# Nanobody substitutions at a helix-and-loop surface of ribosome-binding factor A

The nanobody covered a patch of bacterial ribosome-binding factor A made up of the end of one helix, the loop following it and the face of a second helix. The patch mixed charged side chains with aliphatic and aromatic ones. All structures and binding effects described here were predicted by computation, not measured.

Target sequence: MSRDFSRTVRVADQIQRELALLIQNEIMDPRVGMVTLTGVEVTRDYAYAKVFYTTLGGDENIQLVEEGLKHAAGFLRSQLAGKIRLRVVPQLQFVYDESVERGMKLSRLIDEAVGKA

Starting nanobody: QVQLVESGGGSVQAGGSLRLSCAASGNIDSIYIMGWFRQGPGKEREGVASIDTRDGSTYYTDSVKGRFTISQDNAKNTIYLQMNSLKPEDTAMYFCAGAEFYAKRPLNEAVYSYWGRGTQVTVSS

The two are predicted to dock like this:
């Protein structure tokens, strides 16, 4: 199913772009420094938005990043309200994108199966 | 959960001084920036001063630079606002606030998650 035919997909894409700019321009917290947003999923009633992210630089401080984003989430939501034209601004839930970690685990399993490990 | 309790407000004549205190309790290790805000009669609340609790860096709004000093006492989990050369325009309800992350604009009230009830400062001519 194409996301281009859904209003929630268009809204999710707008939220992702605006949040990326807000994080870059308004946050100085080192816990949030090199966060990259990888996707946004919005509920049909626009009450909640899951914001998927990764970190650059291979930093193992995922817990610190999660804490920093959690503490900044209310501020980011309030700033987002001035950037998007929705009657309801969704609550933000930041979720680490484990797709990079899953790819590394699969690579390890492949290596073990062919005798590299 | 963080509780913030302001004290030290009162009435003073123009040119006088007051020192405000804000005692923090609860999960204070989560607080990265503390600040003072004020709201005068019929005005919007504005940032006055902020302090980074880790390295002591400070910010001030232009109208109070040179007259007000924010400081902290880590042993008592307390911040202060020393207000010198007070003017009638400084009359306001003063609020202590705490933020859980570092922001580029620490005098923006949207940064702050915890707020005290406020203490009144009145400066008469």
């Amino acid at each position: 199913m194409s996301r281009d035919f859904s209003r929630t997909v268009r809204v999710a894409d707008q939220i992702q772009r605006e949040l990326a700019l807000l994080i870059q321009n308004e946050i100085m917290d080192p816990r949030v420094g090199m966060v990259t947003l990888t996707g946004v999923e919005v509920t049909r009633d626009y009450a909640y938005a899951k914001v998927f992210y990764t970190t650059l630089g291979g930093d193992e401080n995922i817990q610190l990043v999660e804490e920093g984003l959690k503490h900044a989430a209310g501020f980011l939501r309030s700033q987002l309200a001035g950037k998007i034209r929705l009657r309801v601004v969704p609550q933000l839930q930041f979720v680490y994108d484990e797709s990079v970690e899953r790819g590394m685990k699969l690579s390890r399993l492949i290596d073990e199966a062919v005798g590299k490990a | 959960q963080v509780q913030l309790v302001e004290s030290g407000g009162g009435s003073v004549q123009a040119g006088g001084s007051l020192r405000l205190s804000c005692a923090a309790s609860g999960n204070i290790d989560s607080i990265y920036i503390m600040g003072w805000f004020r709201q005068g009669p019929g005005k919007e609340r504005e940032g006055v001063a902020s302090i980074d609790t880790r390295d002591g860096s400070t910010y001030y709004t232009d109208s109070v630079k040179g007259r007000f000093t924010i400081s902290q006492d880590n042993a008592k989990n307390t911040i202060y606002l020393q207000m010198n050369s007070l003017k009638p325009e400084d009359t306001a309800m003063y609020f202590c606030a705490g933020a859980e992350f570092y922001a580029k604009r620490p005098l923006n009230e949207a940064v702050y998650s915890y707020w005290g009830r406020g203490t009144q400062v009145t400066v008469s001519s």

Residues are numbered sequentially along each chain, without an antibody numbering scheme. Each variant was made from, and compared with, the working design, meaning the best nanobody up to that point.

## 1. Leucine in place of Arg105

Arg105, in the binder's CDR3 loop, formed a salt bridge with target Glu26. Leucine in its place was predicted to impair binding severely. No reliable pose emerged, plausibly because an uncharged side chain could not replace the ion pair.

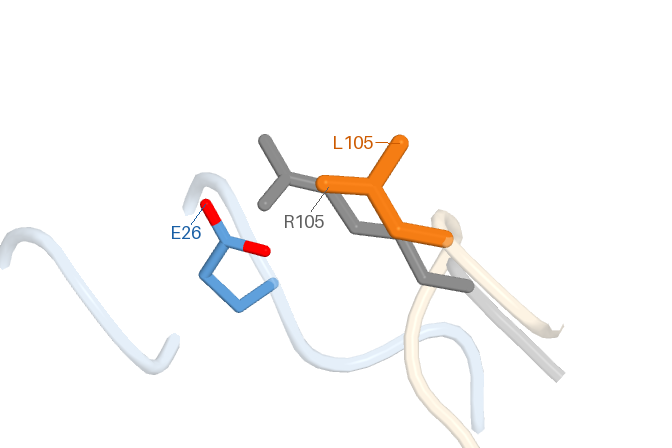
Leucine (orange) in place of Arg105 (gray), with target Glu26 (blue). Dashes in these pictures mark polar contacts in a single prediction; some don't hold up in repeat predictions, and the text doesn't count them.

## 2. Tyrosine in place of Phe101, lysine in place of Ala103

In CDR3, Phe101 lay against target Ile27, Asp29, Ala72 and Phe75, while Ala103 only grazed target Glu26 and Met28. Together the substitutions were predicted to impair binding greatly, and the nanobody could not be placed with confidence. A hydroxyl may have suited the largely nonpolar site poorly, but the lysine could also have been responsible.

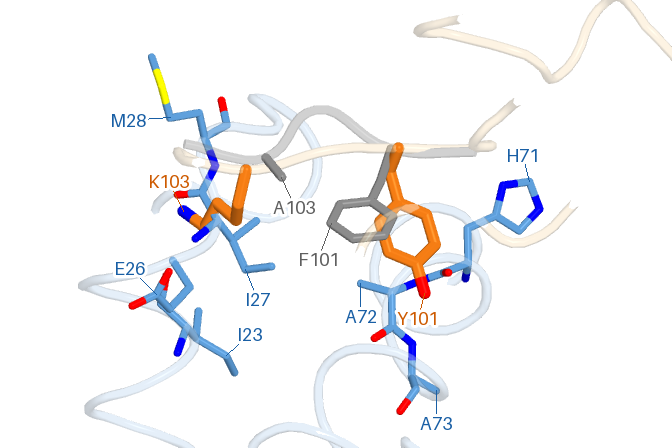
Tyrosine in place of Phe101 and lysine in place of Ala103, overlaid on the earlier pose near target Glu26, Ile27, Met28 and Ala72.

## 3. Isoleucine in place of Tyr102, glutamate in place of Ser113

Tyr102 in CDR3 made backbone hydrogen bonds with target Met28 and Asp29 and touched both, along with Pro30. Binder Ser113 had no lasting contact. This variant was predicted to improve binding and became the working design.

Ile102 kept the backbone pairing but no longer reached target Pro30, and Glu113 hydrogen-bonded to target His71. Binder Glu100 and Phe101 also gained interactions with that histidine, and Ala103 met target Phe75. Fuller engagement of the helix may explain the gain, though the two substitutions were not separated.

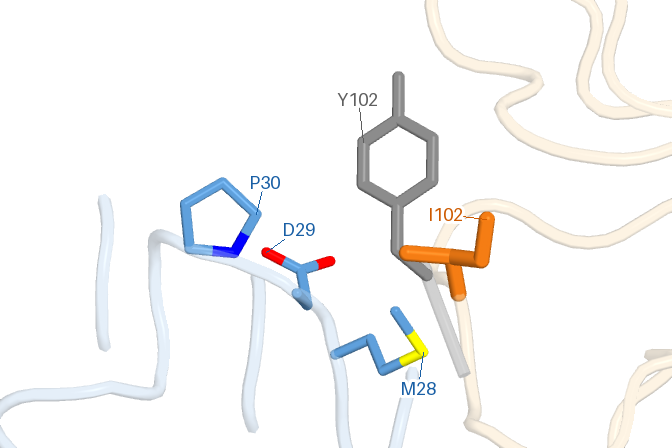
Isoleucine in place of Tyr102, with target Met28, Asp29 and Pro30.

## 4. Tryptophan in place of Lys104

Binder Lys104 paired its backbone with that of target Glu26 and rested against Glu26 and Met28. Tryptophan was predicted to impair binding sharply, leaving the pose uncertain. Its rigid rings may not have fitted where the slender lysine had lain.

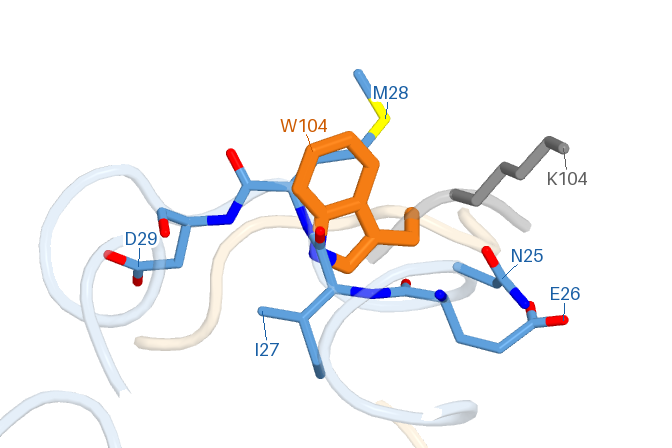
Tryptophan in place of Lys104, overlaid on the earlier pose beside target Asn25 through Asp29.

## 5. Valine in place of Glu100, glycine in place of Glu113

Both binder glutamates hydrogen-bonded to target His71. Glu100 also made a backbone hydrogen bond to target Arg31 and sat near the like-charged target Glu67. The pair of substitutions was predicted to impair binding strongly. No dependable pose remained, perhaps because both side-chain partners of the histidine had gone at once.

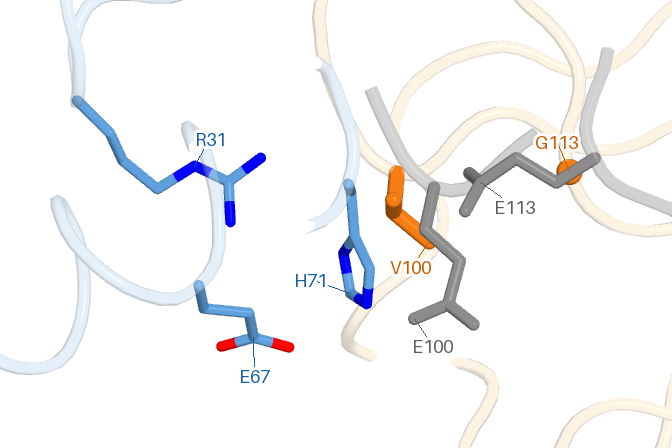
Valine in place of Glu100 and glycine in place of Glu113, with target Arg31, Glu67 and His71.

## 6. Glycine in place of Glu100

Here the binder kept Glu113 and changed only Glu100, which bonded to target Arg31 and His71 and lay close to Glu67. Glycine was predicted to improve binding greatly and was carried forward.

The backbone bond to target Arg31 survived, while this position lost its contact with His71 and binder Ala103 left target Phe75. Relief of repulsion from target Glu67 probably outweighed those losses, and glycine's small size or flexibility may also have helped.

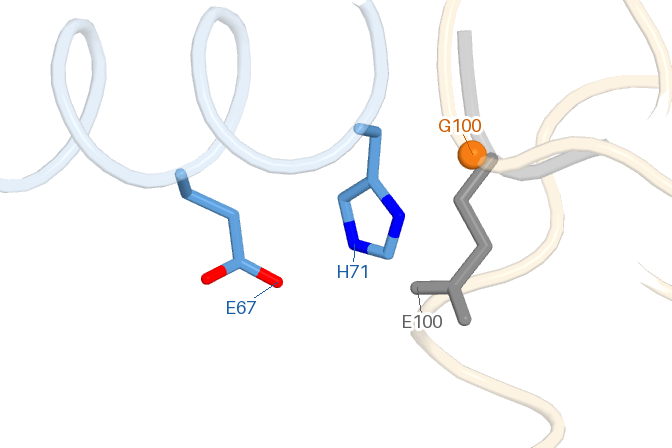
Glycine in place of Glu100, with target Glu67 and His71.

## 7. Leucine in place of Gly100, alanine in place of Glu113

Gly100 held target Arg31 through its backbone, and Glu113 bonded to target His71. Replacing both was predicted to impair binding. Leu100 kept the Arg31 bond and added packing and a backbone bond to the histidine, but Ala113 made no stable contact. The leucine apparently could not compensate for the missing glutamate, and may have carried its own cost.

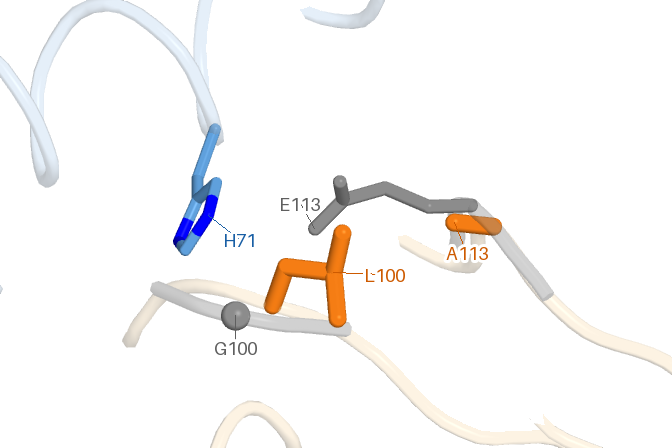
Leucine in place of Gly100 and alanine in place of Glu113, with target His71.

## 8. Aspartate in place of Tyr32, asparagine in place of Lys104

Tyr32 in CDR1 touched and hydrogen-bonded to target Arg31, while Lys104 lay along target Glu26 and Met28. These substitutions were predicted to impair binding severely and gave no trustworthy pose. Aspartate might have attracted the arginine, but both new side chains were shorter, so lost packing was one possible cause.

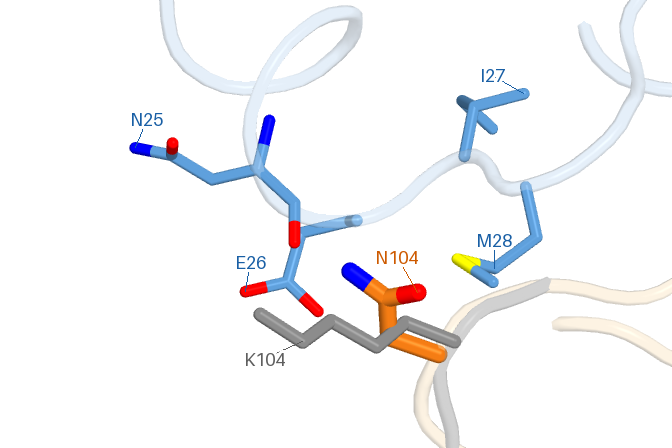
Asparagine in place of Lys104, overlaid on the earlier pose beside target Asn25 through Met28.

## 9. Histidine in place of Tyr32, asparagine in place of Ile102

Tyr32 leaned on target Arg31, and Ile102 on target Met28 and Asp29. The combination was predicted to impair binding by a wide margin. His32 still hydrogen-bonded to the arginine and Asn102 kept the backbone pairing, but their packing against target Arg31 and Asp29 disappeared. This suggested that hydrogen bonds alone were not enough along the loop.

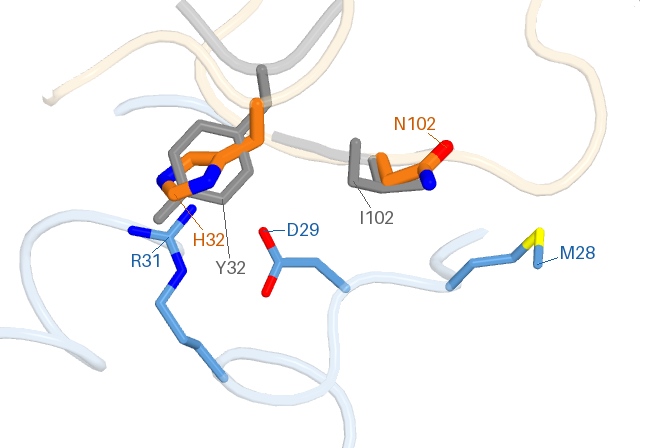
Histidine in place of Tyr32 and asparagine in place of Ile102, with target Met28, Asp29 and Arg31.

## 10. Tryptophan in place of Tyr32, histidine in place of Phe101

Tyr32 contacted target Arg31, while Phe101 spanned target Ile27, Asp29, His71, Ala72 and Phe75. Exchanging both rings was predicted to impair binding greatly.

Trp32 spread over target Asp29, Pro30 and Arg31 without the hydrogen bond, and binder Ala103 regained target Phe75. However, His101 lost target Ile27, and Ile102 loosened its hold on target Asp29. A smaller, polar ring at 101 was a plausible cause, although the tryptophan may have contributed.

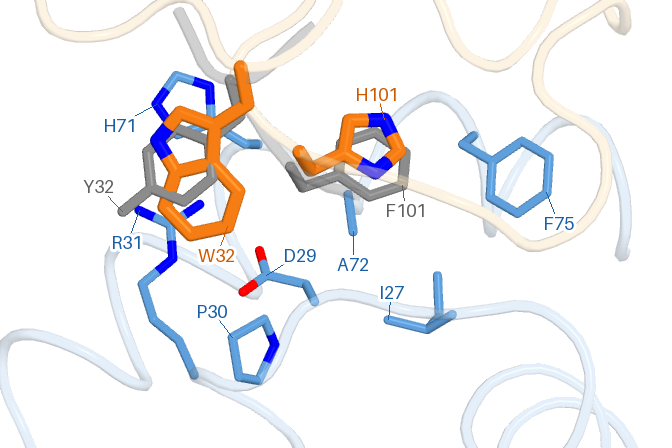
Tryptophan in place of Tyr32 and histidine in place of Phe101, with target residues including Ile27, Arg31 and Phe75.

## 11. Arginine in place of Tyr32

Binder Tyr32, with its packing and hydrogen bond to target Arg31, was replaced alone. Arginine was predicted to leave binding essentially unchanged, and the working design kept tyrosine. Arg32 lost both interactions and brought a positive charge near the target's arginine, so the contacts did not explain the tolerance.

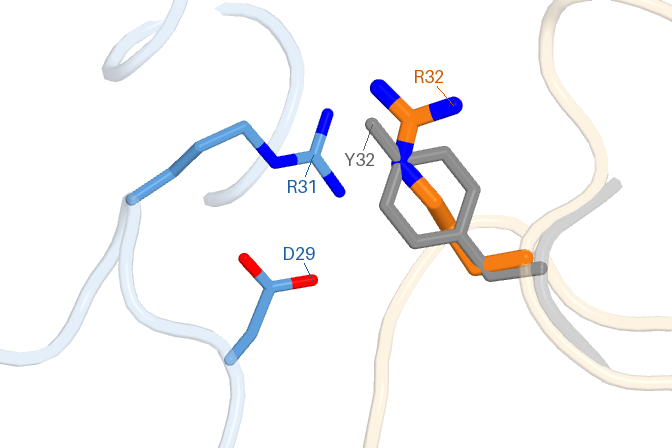
Arginine in place of Tyr32, with target Asp29 and Arg31.

## 12. Tyrosine in place of Ile102, alanine in place of Glu113

Ile102 paired with target Met28 and Asp29, and Glu113 with target His71. This variant was predicted to impair binding. Tyr102 reproduced the isoleucine's contacts, whereas Ala113 lost the histidine, making position 113 the likelier cause.

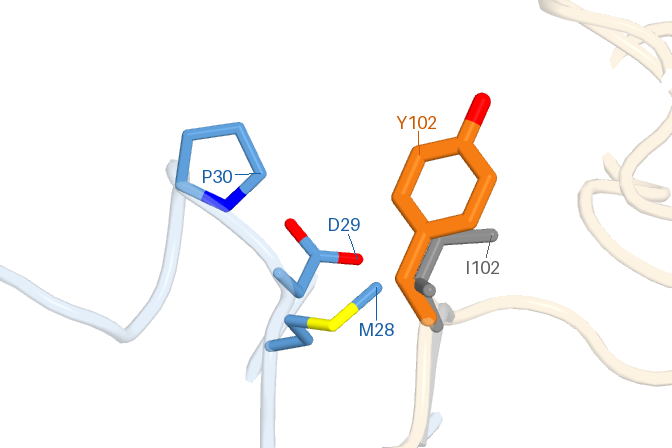
Tyrosine in place of Ile102, with target Met28, Asp29 and Pro30.

## 13. Leucine in place of Phe101 and of Ala110

Binder Phe101 bridged the target's loop and second helix, and Ala110 touched target Phe75. The two leucines were predicted to impair binding heavily. Leu101 lost target His71 while keeping its other neighbours, and Leu110 additionally reached target Ser78. Loss of the broad aromatic face may have mattered, though crowding at 110 could not be excluded.

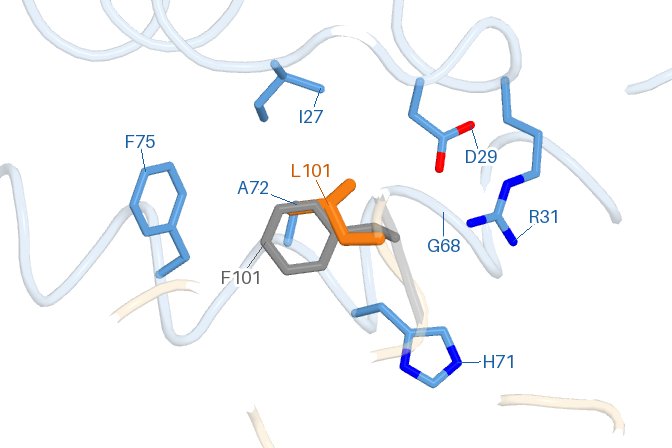
Leucine in place of Phe101, with target residues including Ile27, Asp29, His71, Ala72 and Phe75.

## 14. Leucine in place of Ile33 and of Asp52

Neither Ile33 in CDR1 nor Asp52 in CDR2 touched the target consistently. Leucine at both positions was predicted to improve binding, and both entered the working design. The new residues made no lasting target contact either, leaving the gain unexplained. An indirect effect on the binder's loop shape was possible.

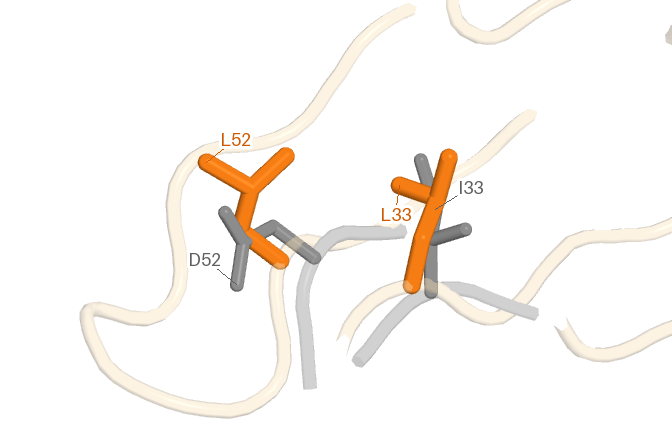
Leucine in place of Ile33 and of Asp52, with no target residue near enough to draw.

## 15. Arginine in place of Tyr32, aspartate in place of Ala110

Tyr32 now simply rested on target Arg31, and Ala110 on target Phe75. Predicted binding stayed about level, and neither substitution was kept. Arg32 again faced a like charge, while Asp110 touched target Phe75 and Ser78 and hydrogen-bonded to Gln79. The effects may have cancelled, or both may have been small.

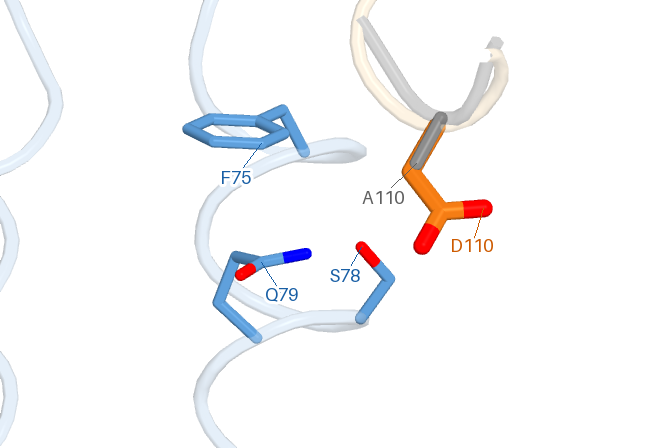
Aspartate in place of Ala110, with target Phe75, Ser78 and Gln79.

## 16. Glycine in place of Glu113

Binder Glu113 lay against target His71 and hydrogen-bonded to it. On its own, glycine was predicted to impair binding. The contact vanished, supporting the inference that its loss had also contributed in variants 5, 7 and 12.

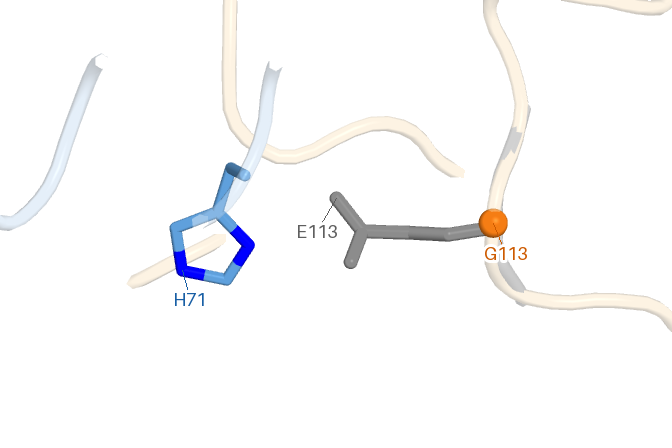
Glycine in place of Glu113, with target His71.

## The resulting design and what the target favored

Variant 14 was the best design overall, predicted to bind far better than the starting nanobody. It carried leucine in place of Ile33 and Asp52, glycine in place of Glu100, isoleucine in place of Tyr102 and glutamate in place of Ser113.

Final nanobody: QVQLVESGGGSVQAGGSLRLSCAASGNIDSIYLMGWFRQGPGKEREGVASILTRDGSTYYTDSVKGRFTISQDNAKNTIYLQMNSLKPEDTAMYFCAGAGFIAKRPLNEAVYEYWGRGTQVTVSS

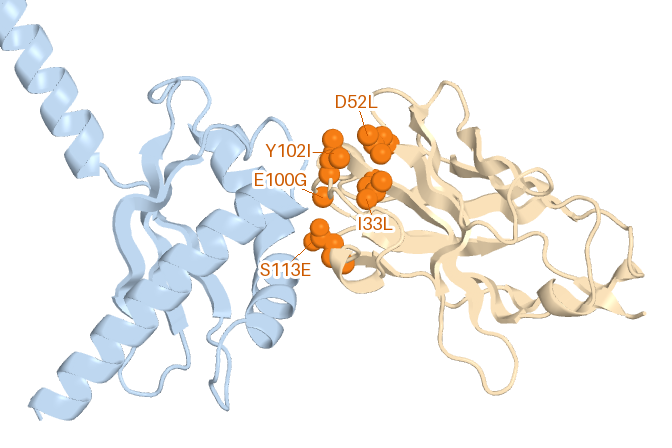
The final complex, with the target pale blue, the binder pale orange and side chains that differ from the start as orange spheres.

The predictions favored an interface carried by CDR3. Binder Phe101 set a nonpolar aromatic ring among target Ile27, His71, Ala72 and Phe75, with binder Ala110 and Val111 also covering that last residue. A hydrophobic residue at 102 combined packing with backbone pairing to target Met28 and Asp29. Long, basic side chains at 104 and 105 suited target Glu26, glutamate at 113 suited target His71, and glycine suited position 100. The leucines at 33 and 52 were favored as a pair, while position 32 tolerated arginine.

The predictions argued against an acid at 100 near target Glu67, a bulky ring at 104, and removal of the charged side chains at 105 or 113. Every variant that replaced Phe101 or put asparagine at 102 was also strongly disfavored, although each carried a second substitution.